# Editing a nanobody against a Fusarium barrel domain

A proline, with its rigid nonpolar ring, sits directly after another in a helical stretch of the target, a stress responsive A/B barrel domain from Fusarium.

Target sequence: MSQPIYRVTLFKIPREEDQQKVLDIYNSMPPRVLKGRRPYVRLVTVGKPKPDQRAQGFTVAAVSRFDTPDDMAFYDNECPCHAELKTFAKSVHEGMVMVYFDNELLSI

Starting nanobody: QVQLQESGGGLVQAGGSLRLSCAASGNISNIYVMGWYRQAPGKEREFVAGIHRKYTGYADSVKGRFTISRDNAKNTVYLQMNSLKPEDTAVYYCAALDLITPLDYWGQGTQVTVSS

Backbone model:
Amino acid sequence: MSQPIYRVTLFKIPREEDQQKVLDIYNSMPPRVLKGRRPYVRLVTVGKPKPDQRAQGFTVAAVSRFDTPDDMAFYDNECPCHAELKTFAKSVHEGMVMVYFDNELLSI
Amino acid sequence: QVQLQESGGGLVQAGGSLRLSCAASGNISNIYVMGWYRQAPGKEREFVAGIHRKYTGYADSVKGRFTISRDNAKNTVYLQMNSLKPEDTAVYYCAALDLITPLDYWGQGTQVTVSS
Repeated sequence: MSQPIYRVTLFKIPREEDQQKVLDIYNSMPPRVLKGRRPYVRLVTVGKPKPDQRAQGFTVAAVSRFDTPDDMAFYDNECPCHAELKTFAKSVHEGMVMVYFDNELLSI
Repeated sequence: QVQLQESGGGLVQAGGSLRLSCAASGNISNIYVMGWYRQAPGKEREFVAGIHRKYTGYADSVKGRFTISRDNAKNTVYLQMNSLKPEDTAVYYCAALDLITPLDYWGQGTQVTVSS
């Protein structure tokens, strides 16, 4: 019985063109992260936070899921798609938050 | 349940072409990525191509020679394989990823043999 890891990543990216570029990189990942025997990451969703003062200035949000800690380590350390994202995001963001967690919502 | 059925494999001379098809049926509403993997004798299964909406991805070894496409009306994904080489010889598997659950689905495989 595996325990998937959920991950939320938020960026403060000021320019709308750069926000869209990050979204495009994320959207390009699903068909590219199938390398190897099985997928190591699933992109649950990605988007631009709606206007709201509680958004604290974050302008891009991504939710991803990993089947195992080893898959997340591969995404962080070995994935060319993620390296591409990190390089671009680092050049344009003014802050980021990343948290990851086990799903604790109880099933029926 | 999701069922994947591959077709189109066979024997072809080097430099030739084949087109693989993968028809998806069953409860497919949550399938968001489909793609192709291949496994040569004595080797691990490797990624070939994937498709999500308008976005595609390819293994470096097949870029420029293989094209993945999708017919949403038929729930079918195609792999057009051109300029085939002996090293493309493998069993080709269709795969589909569920958006919500960690389930993935595989077809039974179709043999592609490229003779020199």

All structures and binding effects here come from computer prediction, not laboratory measurement. Numbering runs sequentially along each chain rather than by an antibody scheme. Every edit is in the binder, which starts without a reliable pose on the target.

## The binding loops

How would a variant changing leucine 99 to glutamate fare against the start? It is predicted to do worse. This CDR3 edit swaps a hydrophobic side chain for a charged one, but neither design docks reliably, so contacts offer no explanation.

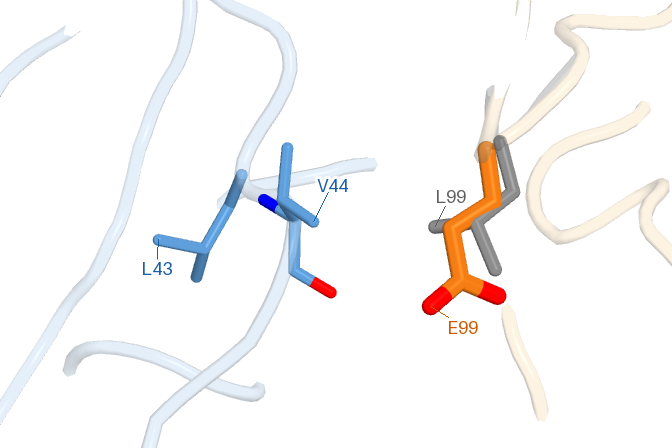
Leucine 99 to glutamate, with the old side chain gray, the new one orange and target Leu43 and Val44 blue. These views use one predicted model apiece and draw its polar contacts as dashes; a bond that most other predictions lack is treated as absent in the text.

Does changing glycine 57 to arginine, in CDR2, and leucine 99 to isoleucine leave affinity intact? No, predicted affinity drops. The pose remains uncertain, and the starting design stays.

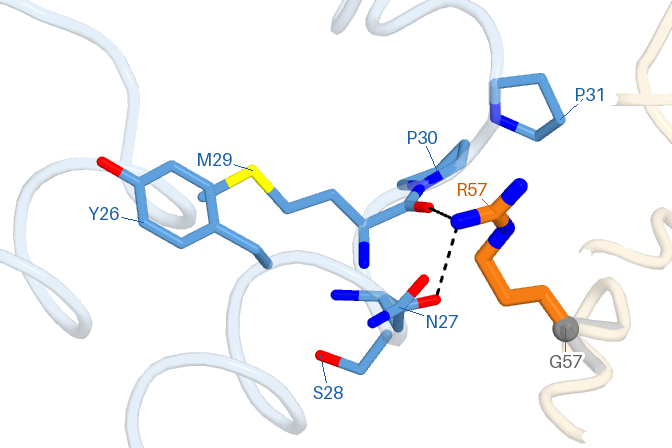
Glycine 57 to arginine, overlaid near target Tyr26 through Pro31.

Could changing tyrosine 32 to phenylalanine and aspartate 104 to glutamate boost binding? Yes, it is expected to. A credible pose appears, with CDR3's Glu104 forming a salt bridge to target Arg37, while CDR1's Phe32 makes no consistent contact. Glutamate's extra reach may help, though neither edit is tested alone. Both carry forward in the best design so far.

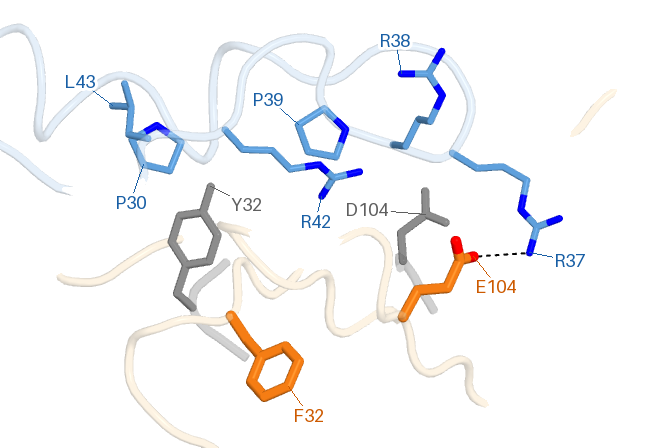
Aspartate 104 to glutamate and tyrosine 32 to phenylalanine, with target Pro30, Arg37, Pro39 and Arg42.

## CDR3 and the target's strands

Is binding preserved, improved or reduced after changing isoleucine 51 to leucine and isoleucine 100 to threonine? Reduced, the prediction says. In CDR2, Ile51 only grazes target Pro31, whereas Ile100 rests against target Val44 and has a backbone hydrogen bond with target Arg65. Smaller, polar threonine may cover the valine poorly, but the variant has no dependable pose to check.

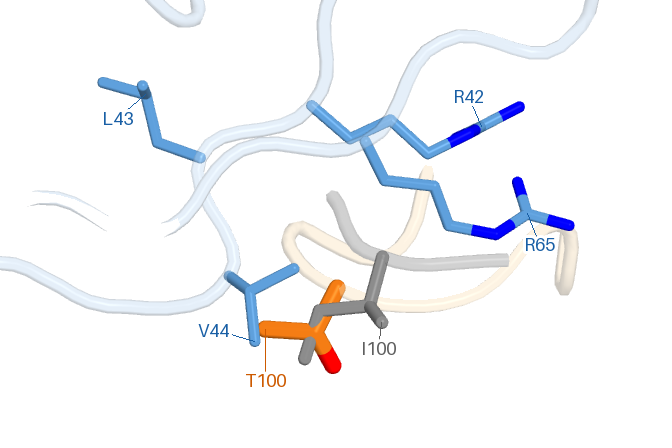
Isoleucine 100 to threonine, with target Arg42, Leu43, Val44 and Arg65.

With proline 102 to tyrosine, is binding tightened or loosened? Loosened, by the look of the model. Pro102 brushes target Arg42 and Arg65. With tyrosine, the design no longer docks convincingly, which those faint contacts do not explain.

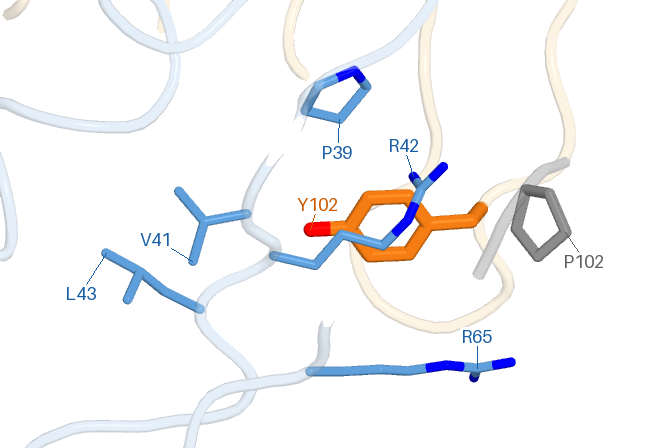
Proline 102 to tyrosine, overlaid near target Arg42, Leu43 and Arg65.

What follows from changing isoleucine 100 to leucine and proline 102 to serine? Predicted binding becomes much weaker, and the pose uncertain. Leucine presents a different shape to target Val44, and serine removes proline's backbone restraint, so either could unsettle CDR3.

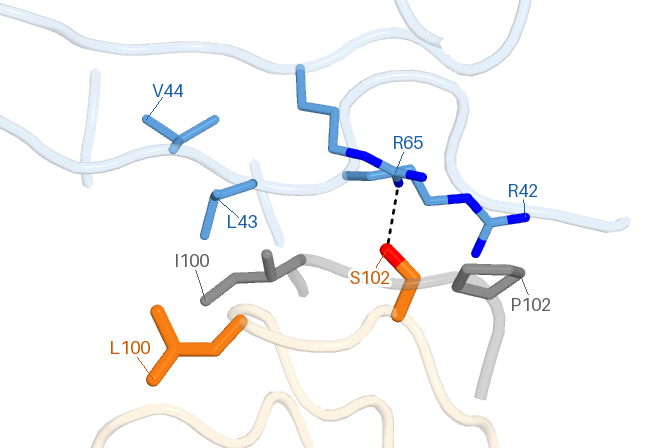
Isoleucine 100 to leucine and proline 102 to serine, with target Arg42, Val44 and Arg65.

## The proline pair and its surroundings

How would a variant changing histidine 52 to aspartate and aspartate 98 to asparagine compare with the best design so far? It is expected to do far worse, with no settled pose. The binder's His52 lies against target Pro30 and Pro31, nonpolar rings that offer a carboxylate little. Its Asp98 has a backbone hydrogen bond with target Arg42, and removing a negative charge near that arginine could also matter.

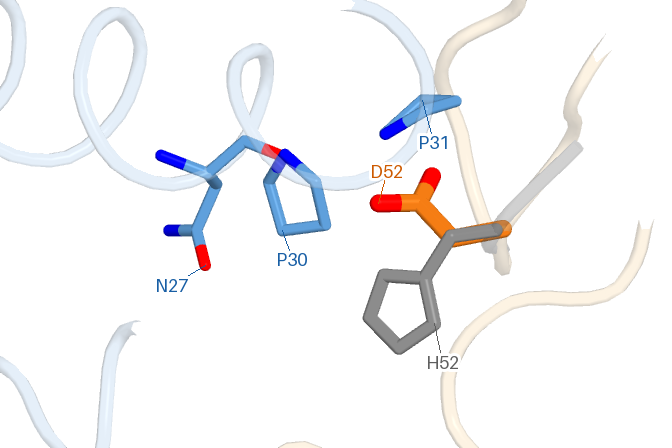
Histidine 52 to aspartate, with target Asn27, Pro30 and Pro31.

Does glycine 57 to proline leave affinity intact? No, predicted affinity falls sharply. Gly57 makes only glancing contact with target Pro31 and Arg32. Proline restricts the backbone, perhaps awkwardly in this design, which loses its reliable pose.

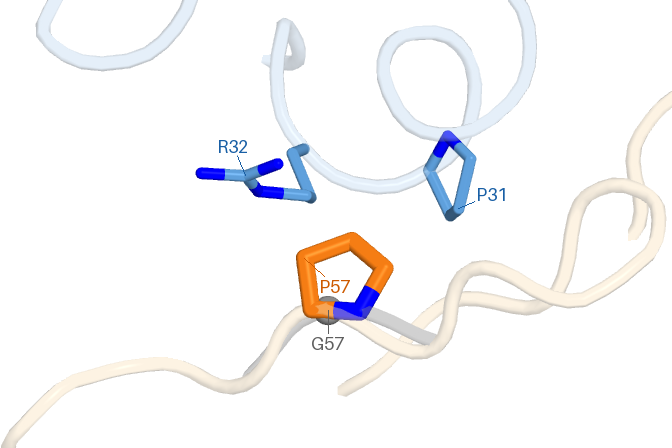
Glycine 57 to proline, overlaid near target Pro31 and Arg32.

Could changing histidine 52 to glutamate and tyrosine 55 to aspartate boost binding? No, it is predicted to reduce binding greatly, and docking becomes unreliable. These CDR2 rings cover the target's helix, His52 at Pro30 and Pro31, and Tyr55 at Asn27, Ser28 and Pro31. Two acids probably cannot replace that broad surface.

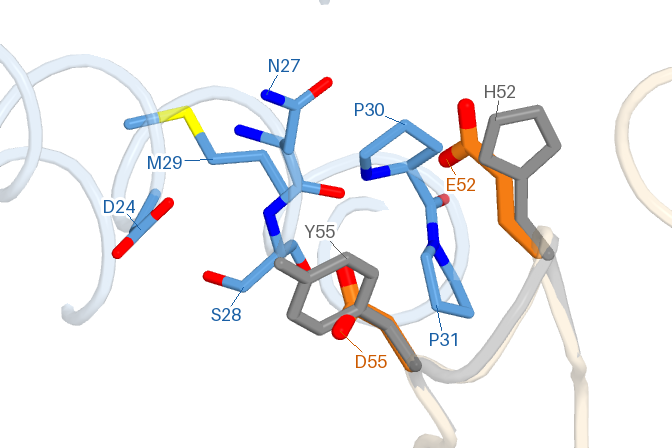
Tyrosine 55 to aspartate and histidine 52 to glutamate, overlaid near target Asp24, Asn27, Ser28 and Pro31.

What becomes of binding after changing isoleucine 51 to tryptophan and leucine 99 to aspartate? It is predicted to be greatly reduced, with no clear pose. Tryptophan may be too bulky where Ile51 skims target Pro31, and aspartate puts charge where Leu99 leans on target Pro30.

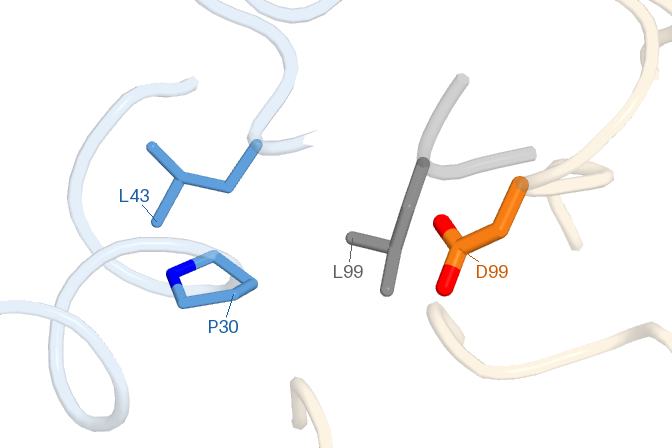
Leucine 99 to aspartate, overlaid near target Pro30 and Leu43.

Does changing leucine 97 to lysine and leucine 99 to serine tighten or loosen binding? The model suggests a marked loosening and gives no trustworthy pose. Leu97 lightly touches target Leu34 and Arg37, and that arginine might repel a lysine. Serine, meanwhile, offers less surface to target Pro30.

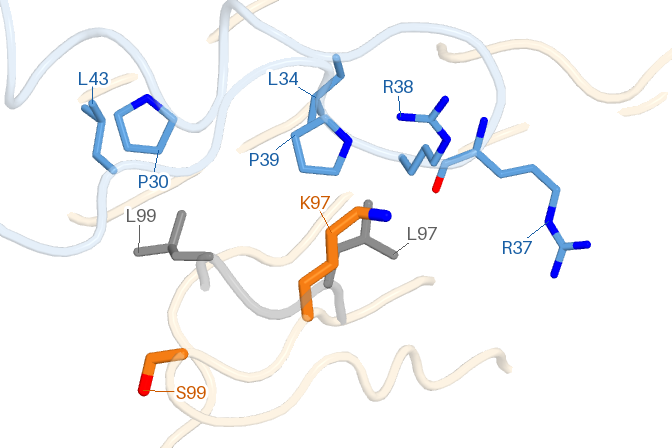
Leucine 97 to lysine and leucine 99 to serine, overlaid near target Pro30, Leu34 and Arg37.

What consequence does valine 33 to leucine have? Predicted binding is essentially unchanged. This CDR1 side chain keeps its contacts with target Pro30 and Pro31 and now reaches target Leu34. The binder's Tyr37 gains a hydrogen bond to the backbone of target Arg37, but its His52 loses contact with target Pro31. These changes may cancel, and valine stays.

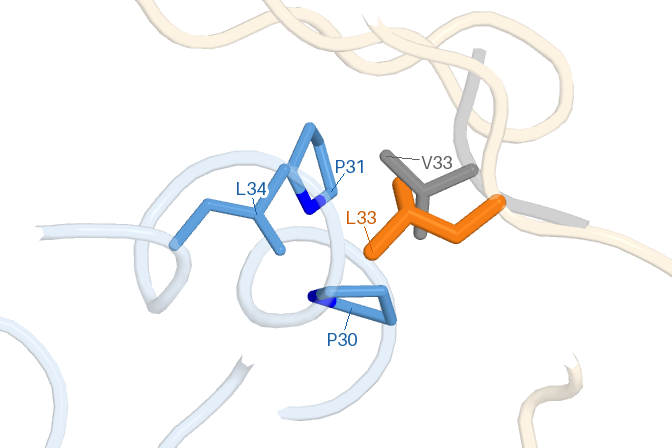
Valine 33 to leucine, with target Pro30, Pro31 and Leu34.

## CDR2 and CDR3 across the site

How would a variant changing glycine 57 to proline and leucine 103 to threonine fare? It is predicted to do better than the best design so far. The pose shifts, and Pro57 nestles against target Ser28, Pro31 and Arg32, where glycine made little contact. In the binder's framework, Tyr37 gives up packing against target Arg37 and gains hydrogen bonds to the backbone of target Pro31, Arg32 and Leu34. The binder's Phe47 leaves target Leu34, and its His52 leaves target Pro30.

Position 103 has no lasting target contact before or after. Since Pro57 alone fares badly, threonine seems to help indirectly, perhaps through CDR3's shape. Both edits carry forward.

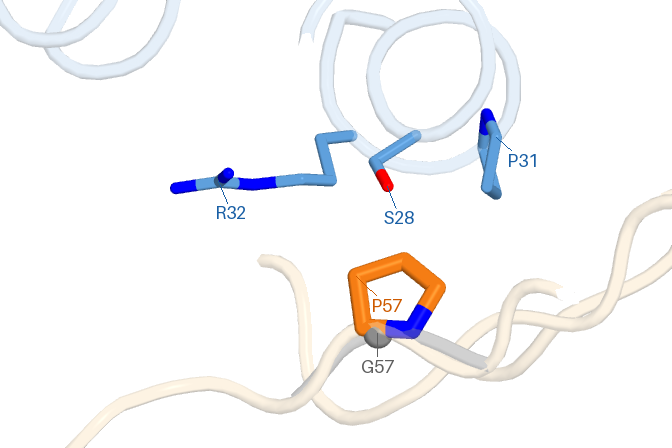
Glycine 57 to proline, overlaid near target Ser28, Pro31 and Arg32.

Does changing glycine 50 to threonine and proline 102 to alanine leave affinity intact? No, predicted affinity drops steeply, and the pose becomes doubtful. Threonine may crowd the spot where CDR2's Gly50 just meets target Pro31, while alanine offers less than Pro102 to target Arg42.

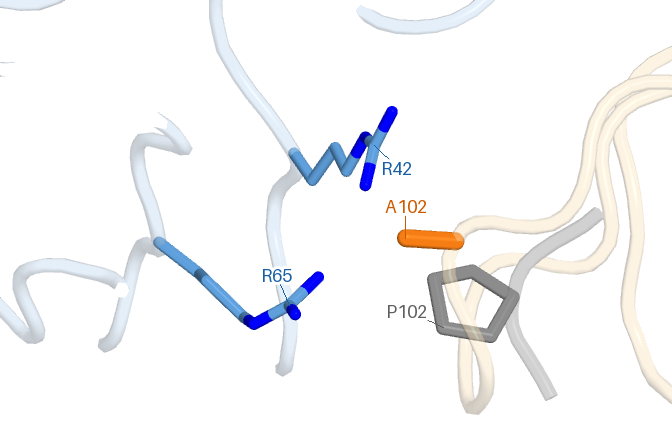
Proline 102 to alanine, with target Arg42 and Arg65.

Could proline 102 to tyrosine boost binding in the present design? Yes, the predicted boost is large. Tyrosine keeps proline's packing against target Arg42 and adds a hydrogen bond to the backbone of target Leu43. The binder's Glu104 also gains a backbone-to-backbone hydrogen bond with target Arg37. This same edit fares worse without Pro57 and Thr103, so the shifted pose may be what lets it fit. Tyr102 is kept.

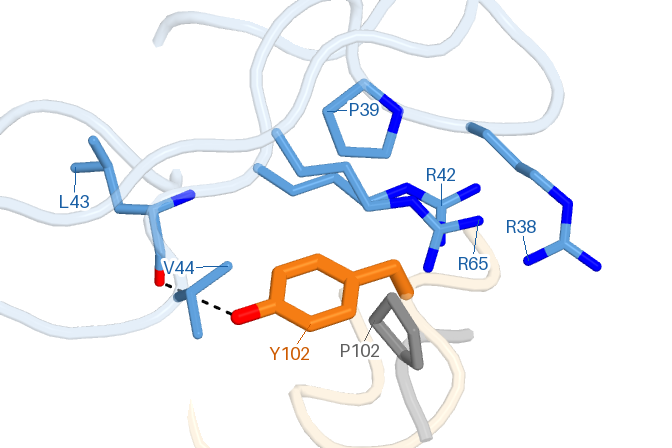
Proline 102 to tyrosine, with target Pro39, Arg42, Leu43 and Arg65.

Is binding preserved, improved or reduced by proline 57 to serine? Greatly reduced, in the model. Serine still meets target Pro31 and Arg32 but loses Ser28, and the pose moves. The binder's Phe47 slides from target Pro31 and Arg32 to Leu34, and its Tyr37 loses the hydrogen bond to target Pro31. The binder's His52 settles onto both target prolines, apparently without compensating. In this setting proline seems to hold the arrangement together, and it stays.

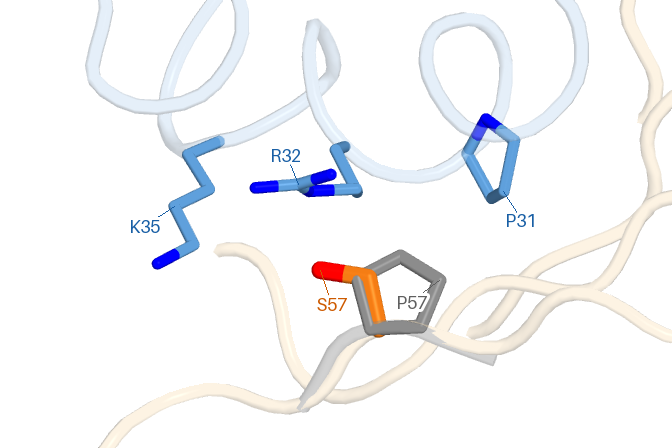
Proline 57 to serine, overlaid near target Pro31, Arg32 and Lys35.

## What the target wants

The best design overall carries Phe32, Pro57, Tyr102, Thr103 and Glu104. It has a confidently modelled interface and is predicted to bind far better than the start.

Its sequence: QVQLQESGGGLVQAGGSLRLSCAASGNISNIFVMGWYRQAPGKEREFVAGIHRKYTPYADSVKGRFTISRDNAKNTVYLQMNSLKPEDTAVYYCAALDLITYTEYWGQGTQVTVSS

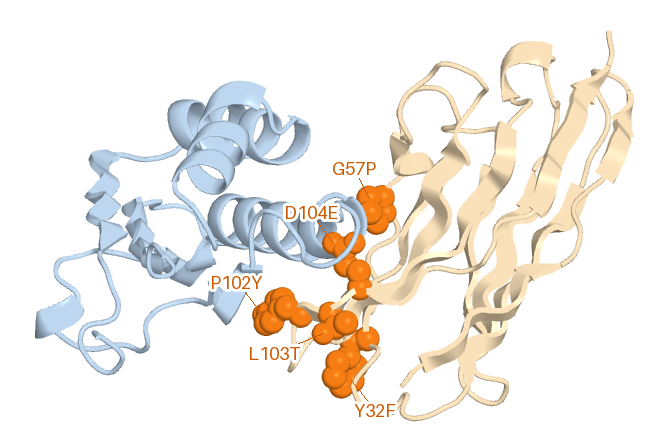
The final complex, with the target pale blue, the binder pale orange and side chains that differ from the start as orange spheres.

On the target's helix, the predictions favor nonpolar cover around Pro30 and Pro31, supplied by the binder's Val33, Phe47 and Pro57. Beside it they favor hydrogen-bonding side chains, with the binder's His52 and Arg53 engaging target Asn27, and its Tyr55 engaging target Asp24.

Along the target's loop from Leu34 to Pro39, they favor packing combined with hydrogen bonds to the backbone. The binder's Glu104 runs along this stretch, supported by Tyr37, Leu97 and Trp106. At the target's strand, they favor a tyrosine at binder position 102, lying against Arg42 and bonding to Leu43's backbone.

The predictions disfavor serine in place of the binder's Pro57 and, less certainly because most such edits come in pairs, acids at positions 52, 55 and 99. They also argue against judging an edit apart from its setting, since Pro57 helps only alongside Thr103, and Tyr102 only once both are present.